Substitutions in a minibinder against a dual specificity protein phosphatase

The target was a dual specificity protein phosphatase from jawed vertebrates (Gnathostomata).

Target sequence: MPRGLSCLASPEGAEGRYETPPASELQRLMWTKKGTSNHLDEVHPGIYIGDMYAAKDKRTLQAHRITHVLNAADGKFNVNTGPSFYRDTTITYHGVEAFDMPSFDLSPFFYPAANFIKSALSSPTGKVFVHCAMGLSRSSTLVLAYLMIHENMTLVDAIKAVGANRNICPNNGFLEQLRALDTKLHCQGLSRSFNGRT

Starting minibinder: MAEIRIEATETEATITVGDEVRTIDITHVSASDLEGQVRILAFKHGRDFDVVVRTPRGTVRARVSPRAALRYDGDPTLARIFPLR

Co-folded model of the target and the binder:
């Protein structure tokens, strides 16, 4: 096709089908929040992203009524809190031992993390705090995956929703892993000629 | 020339951009995290910056433009220094 994909549809946003954008376009969408992000920000109803400062500040977590903590930097060589750190609280803890480098495959954790978040939100009082060291890369990646898996958002919509409330920056490897998930969930459904499915 | 200056110990970094000063805990902060912070600052201010990161393990010098990756002025790079712990 000498004209490429643009000949089948007007510029993105006309009608027809969603296609996963290139990483450079996604990067431009992420940085819409004008102010400085806080240690902890609510990025979607009942979902908070933040850093290790907020993770270790039980008073602040309790003031926000956090019921669940997902530590995307779990482990001895990371932000080593674990369930024992929260034993004196009612917080339910889930740890993911992820490393913030492009070569690390975070994708096997997308569904387990998304299911933990969904479980937290199944209660009307449930609130989940998802964190890593700085709340930029690992934690944001897992929250984006949740929004795509269980809220049925495209990666574009998920990035816009989170990026309005917190400056995030998944590393380039994580961004490519999110793009792969997006294509699987949303472009295969729209591009039925790929698999003969929705 | 406008500058983003980061002064780091093994546990804290103080980030200075013009009159703005912010101190953050960096105990387990990755190089990607710091690159992200610097790129976000350049985007927020809509301008290029010289970047200087002083740490116990050395000084990193780079340049950043809005919507672009850091361009390092040789060694060391952030990836060779961080995480500090």

All structures and binding outcomes here came from prediction, and none was measured.

The first design changed binder leucine 84 to isoleucine and left predicted binding essentially unchanged. Neither side chain made a lasting contact with the target from this loop position, so rearranging the hydrophobic branches probably had little bearing on the interface. The starting sequence remained the current lead.

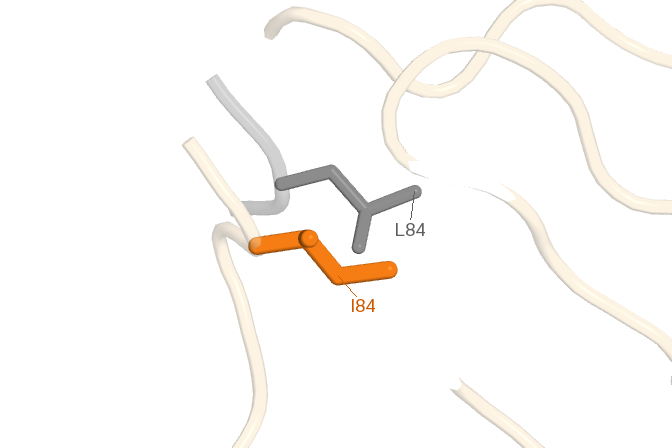
Leucine 84 to isoleucine, with the old side chain in gray and the new one in orange; target residues are blue in the close-ups, but none is near enough to appear here. Throughout, dashed lines are the polar contacts of just the one model drawn; only those that persist from model to model count as bonds in the text.

Changing arginine 39 to phenylalanine, in the binder's first helix, was predicted to impair binding. Arg39 had rested against target Trp31, and with phenylalanine the binder could not be placed reliably. Arginine can lay its flat, charged end against an aromatic ring while remaining partly solvated, a combination that phenylalanine may have been unable to replace.

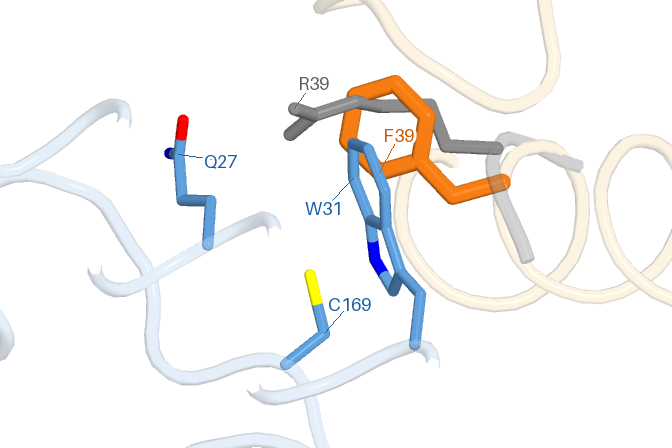
Arginine 39 to phenylalanine, with target Gln27, Trp31 and Cys169.

The substitution of arginine 85 to methionine, at the binder's C terminus, gave a predicted loss. Arg85 had no persistent partner on the target, yet the methionine design lacked a dependable bound arrangement. A positive charge was removed, but the contacts did not explain the result.

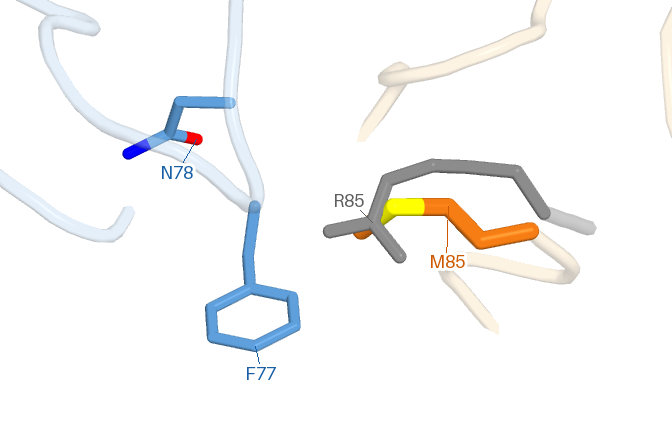
Arginine 85 to methionine, with target Phe77 and Asn78.

Changing arginine 67 to glutamate in a binder loop was expected to reduce affinity sharply. Arg67 had lain against target Arg28, putting two positive charges close together. On paper, reversing one should turn repulsion into attraction, but no convincing complex emerged with glutamate. Charge pairing alone was a poor guide here.

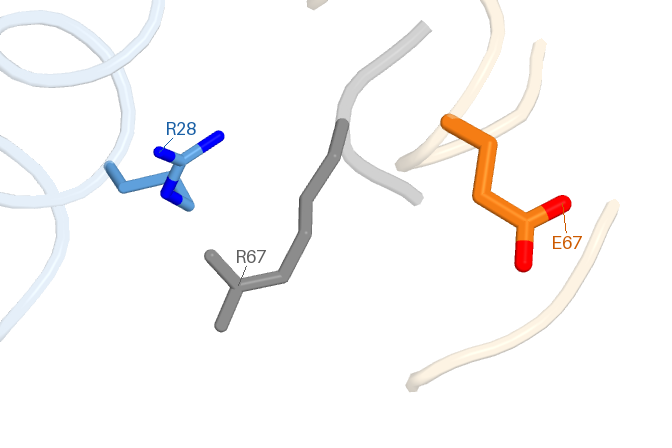
Arginine 67 to glutamate beside target Arg28, with the variant overlaid on the earlier design's pose.

A design with glutamine 37 to isoleucine, in the first helix, was predicted to improve binding greatly. Gln37 had packed against target Met134 and Leu136, whereas Ile37 only grazed them, and binder Arg67 lost its packing against target Arg28. The gain therefore did not appear as extra contact. Plausibly, a polar amide was costly to shield from water beside two hydrophobic residues, and isoleucine covered them without that cost. This design became the current lead.

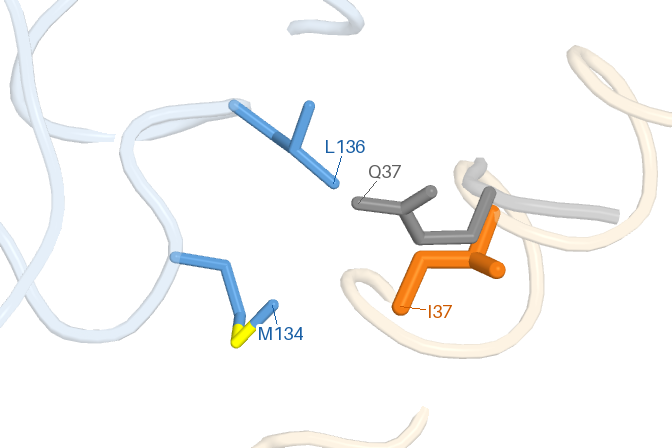
Glutamine 37 to isoleucine, with target Met134 and Leu136.

Taking the new isoleucine 37 to alanine produced a large predicted loss. Both residues made only glancing contact with target Met134 and Leu136, so the contacts did not distinguish them. Together with the glutamine result, this suggested that the position needed bulk as well as nonpolar character, with a lone methyl group covering too little. Ile37 was kept.

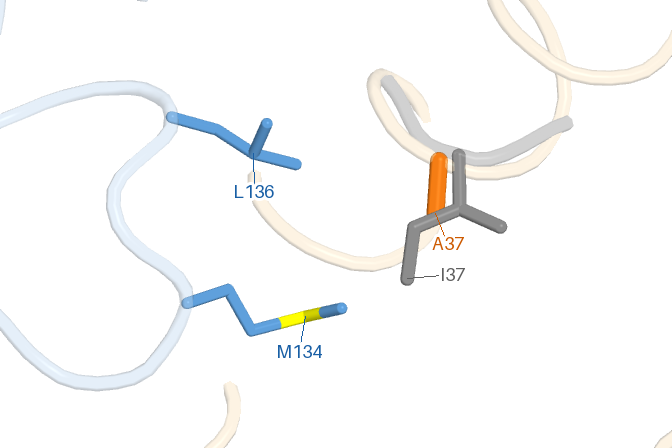
Isoleucine 37 to alanine, with target Met134 and Leu136.

In the loop before the first helix, histidine 28 to aspartate was expected to reduce affinity substantially. His28 had sat against target Asn78 and hydrogen bonded to its backbone, while Asp28 lay against target Met52 instead. New contacts appeared elsewhere: binder Ser32 with target Asp100, binder Arg39 with target Cys169, and a salt bridge from binder Asp33 to target Arg138. These apparently could not make up for losing the hold on Asn78, which may have depended on histidine's ring and its ability to donate a hydrogen bond.

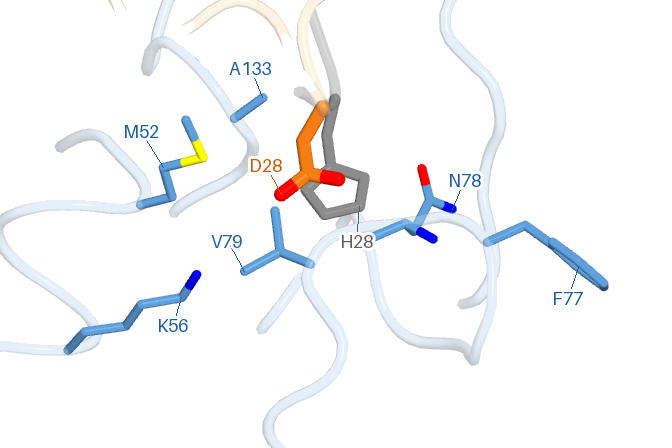
Histidine 28 to aspartate, with target residues including Met52, Phe77 and Asn78.

Changing serine 32 to leucine in the first helix was predicted to impair binding severely. Ser32 had only brushed target Asp100, Pro102 and Asn171, and the leucine design had no well-defined placement on the target. Light contact need not mean spare room, and a bulky hydrophobic group may have crowded this mostly polar spot.

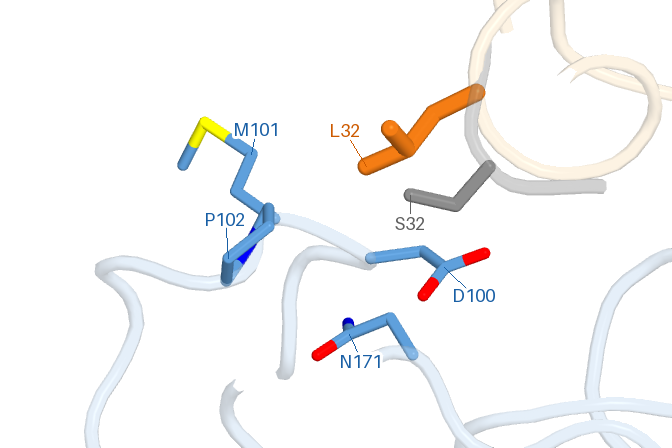
Serine 32 to leucine, with target Asp100, Met101, Pro102 and Asn171.

Next door in the helix, aspartate 33 to glutamate was expected to enhance affinity. Asp33 had touched target Met134 while sitting near the like charge of target Asp100. Glu33 retained both features, but also packed against Asp100 and formed a salt bridge with target Arg138. Binder Ser30 gained a hydrogen bond to the Asp100 backbone as well. The extra methylene probably let the carboxylate reach Arg138 without disturbing the neighbouring contacts. This design, carrying Glu33 and Ile37, became the current lead.

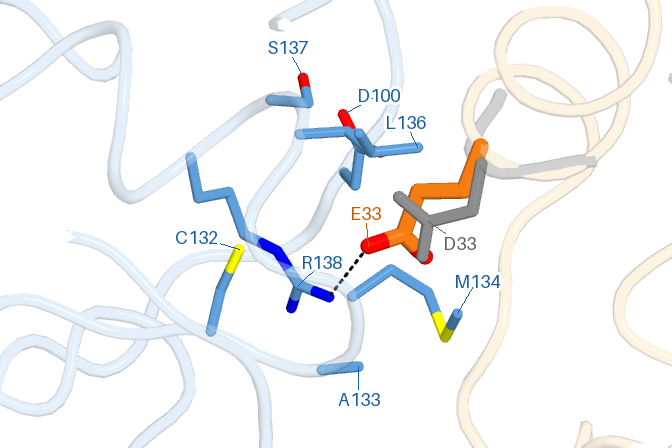
Aspartate 33 to glutamate, with target residues including Asp100, Met134 and Arg138.

The substitution of isoleucine 40 to histidine, further along the helix, brought a large predicted loss. Ile40 had nestled against target Trp31 and Asn167, and with histidine the prediction did not settle on a trustworthy complex. A flat, polar ring was presumably a poor stand-in for the branched hydrocarbon.

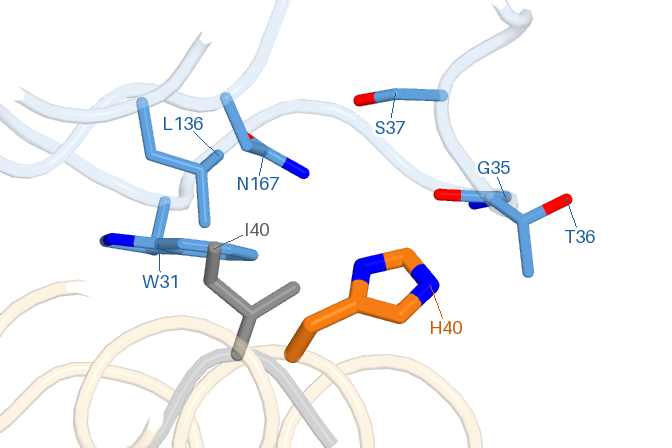
Isoleucine 40 to histidine, with target residues including Trp31, Leu136 and Asn167.

A design with phenylalanine 43 to isoleucine, one helical turn on, was predicted to impair binding. Phe43 had contacted both Trp31 and Thr32 of the target, but Ile43 reached only Trp31. Hydrogen bonds also disappeared between binder Lys44 and target Asn167, and between binder Arg67 and the backbone of target Arg28 and Trp31. The broad aromatic ring may have helped seat this whole end of the interface.

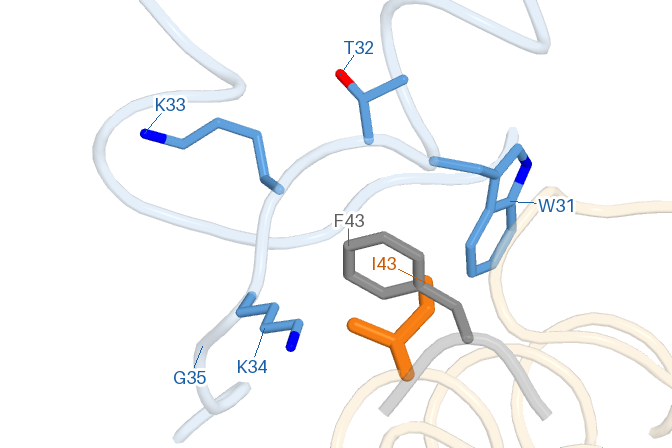
Phenylalanine 43 to isoleucine, with the target stretch from Trp31 to Gly35.

Changing isoleucine 40 to leucine was expected to reduce affinity greatly. Leu40 met the same target residues as Ile40, Trp31 and Asn167, so no missing partner accounted for the drop. Because the two side chains match in size and differ in where they branch, the likeliest reading was that exact shape mattered, which also fitted the histidine result.

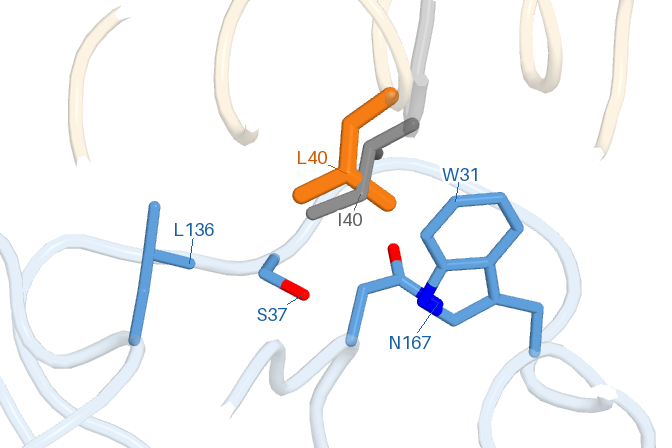
Isoleucine 40 to leucine, with target Trp31, Ser37, Leu136 and Asn167.

With serine 32 to alanine, predicted binding stayed about level. Ala32 still skimmed target Asp100 and Asn171, though it lacked serine's faint contact with target Pro102. The hydroxyl thus seemed dispensable, and the contrast with leucine pointed to small size as the main requirement. The current lead kept Ser32.

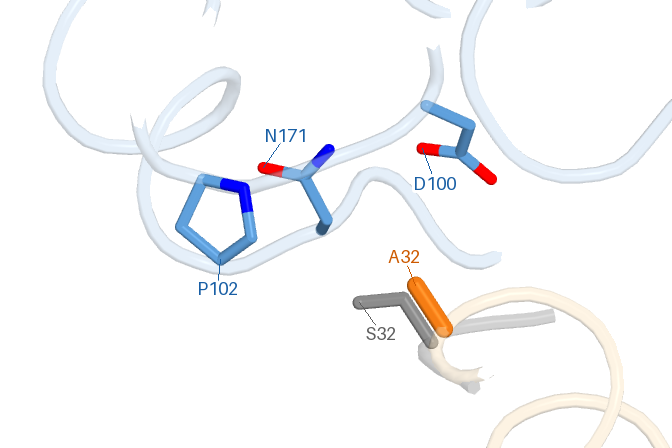
Serine 32 to alanine, with target Asp100, Pro102 and Asn171.

On the binder's third strand, aspartate 25 to phenylalanine led to a steep predicted loss. Asp25 had leaned on target Met52 and made a backbone hydrogen bond to target Tyr53, whereas the variant's position on the target was uncertain. Although methionine and tyrosine are often good partners for an aromatic ring, the added bulk may have prevented the close approach that the backbone bond required.

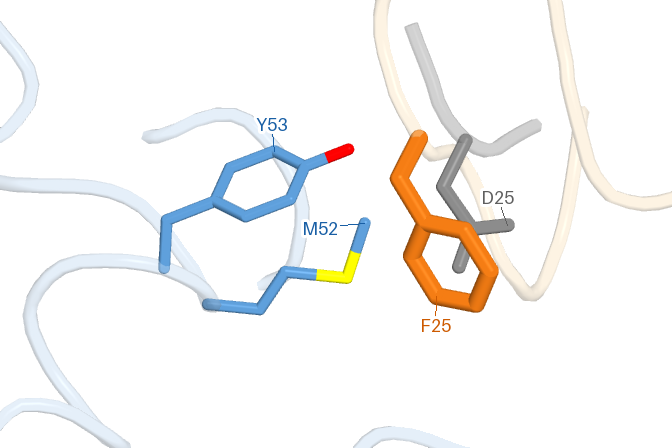
Aspartate 25 to phenylalanine beside target Met52 and Tyr53, with the variant overlaid on the earlier design's pose.

Changing lysine 44 to tyrosine in the first helix was predicted to impair binding markedly. Lys44 had hydrogen bonded to target Asn167 and to the backbone of target Gly35. Tyr44 traded those bonds for packing against target Gly35 and Thr36. Elsewhere, binder His28 picked up contact with target Val79, while binder Arg67 lost its bond to the target Trp31 backbone. This polar site seemed better served by a flexible amine donor than by a rigid ring.

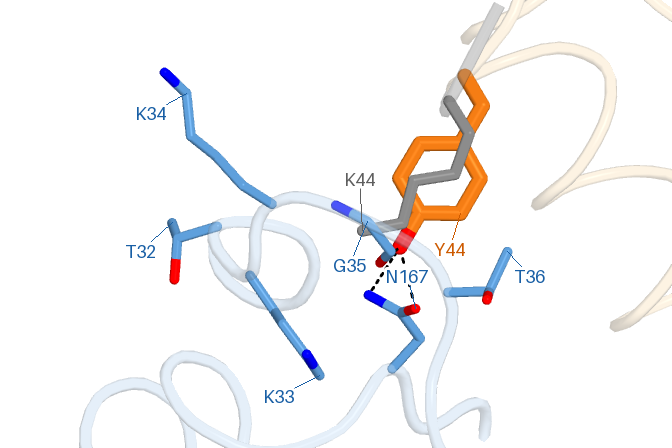
Lysine 44 to tyrosine, with target residues including Gly35, Thr36 and Asn167.

The substitution of arginine 67 to aspartate made no appreciable difference to expected affinity. In the current lead, Arg67 hydrogen bonded to the backbone of target Arg28 and Trp31, whereas Asp67 had no consistent target contact. Binder Ser30 also lost its bond to the target Asp100 backbone, but binder Ala68 came to rest on target Trp31, perhaps compensating. Glutamate had been tried in the starting sequence, so the two acidic substitutions were not directly comparable. Arg67 was retained.

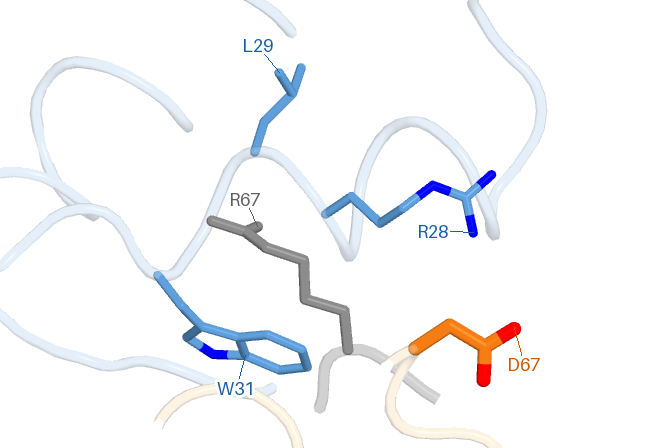
Arginine 67 to aspartate, with target Arg28, Leu29 and Trp31.

Back in the binder's first helix, phenylalanine 43 to aspartate was expected to reduce affinity sharply. Phe43 had covered target Trp31 and Thr32, and with aspartate no credible bound structure was found. A short, charged side chain probably offered the tryptophan little to pack against, consistent with the milder predicted loss for hydrophobic isoleucine. The current lead kept Phe43.

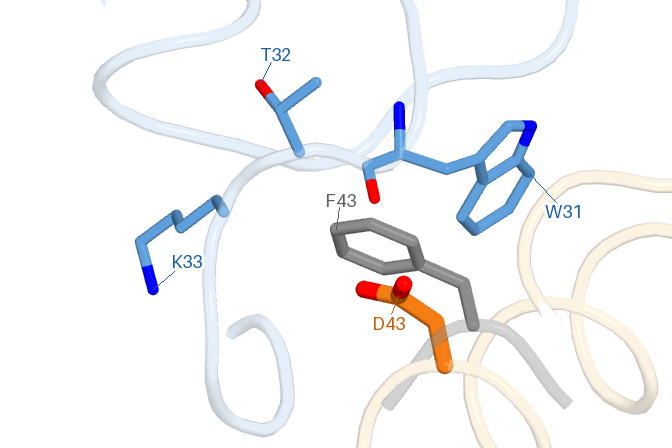
Phenylalanine 43 to aspartate, with target Trp31, Thr32 and Lys33.

Changing binder arginine 67 to isoleucine gave a large predicted loss. Ile67 gave up arginine's hydrogen bonds to the backbone of target Arg28 and Trp31 and scarcely reached Arg28, while binder Ser30 lost its bond to the target Asp100 backbone. The design with aspartate at position 67 had tolerated the loss of those same bonds, so they could not be the whole explanation. The binder Ala68 contact gained with aspartate did not appear here, which may have contributed. The substitution was not carried forward.

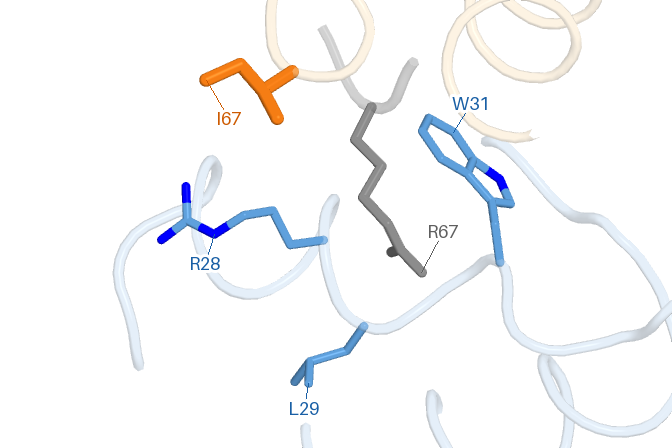
Arginine 67 to isoleucine, with target Arg28, Leu29 and Trp31.

The best design overall combined glutamine 37 to isoleucine with aspartate 33 to glutamate. It was predicted to bind far better than the starting minibinder, and its interface was modelled with confidence.

Final sequence: MAEIRIEATETEATITVGDEVRTIDITHVSASELEGIVRILAFKHGRDFDVVVRTPRGTVRARVSPRAALRYDGDPTLARIFPLR

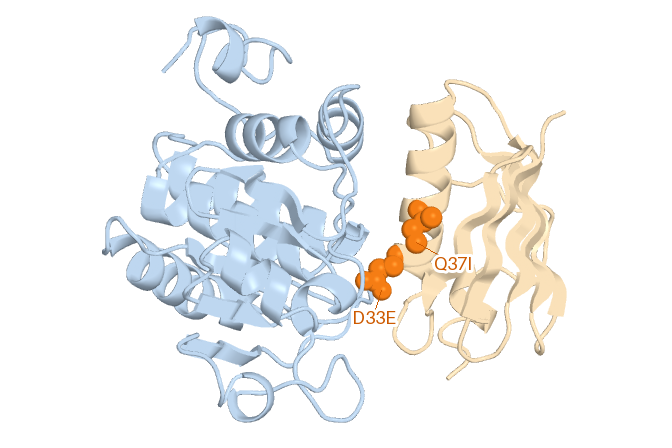
The whole final complex, with the target in pale blue, the binder in pale orange and the side chains that differ from the start as orange spheres.

For this target, the predictions favored an interface carried mainly by the binder's first helix. Position 37 did best with a sizeable nonpolar side chain, isoleucine, beside target Met134, and position 33 with an acid long enough to reach target Arg138 comfortably. Around target Trp31, the preferred binder residues were Arg39, the beta-branched Ile40 and the aromatic Phe43. Polar contacts flanked this core: binder Lys44 with target Gly35 and Asn167, binder His28 with the backbone of target Phe77 and Asn78, binder Ser30 with target Asp100, and binder Asp25 with target Tyr53 through a backbone bond.

The predictions argued against bulky hydrophobic residues at binder positions 25 and 32, shrinking 37 or 43, reshaping 40 even conservatively, an acid at 28, and aromatic replacements at 39 and 44. They also favored leaving Arg67 and Arg85 in place, since no substitution there gave a predicted gain and the contacts were an unreliable guide to what those positions would tolerate.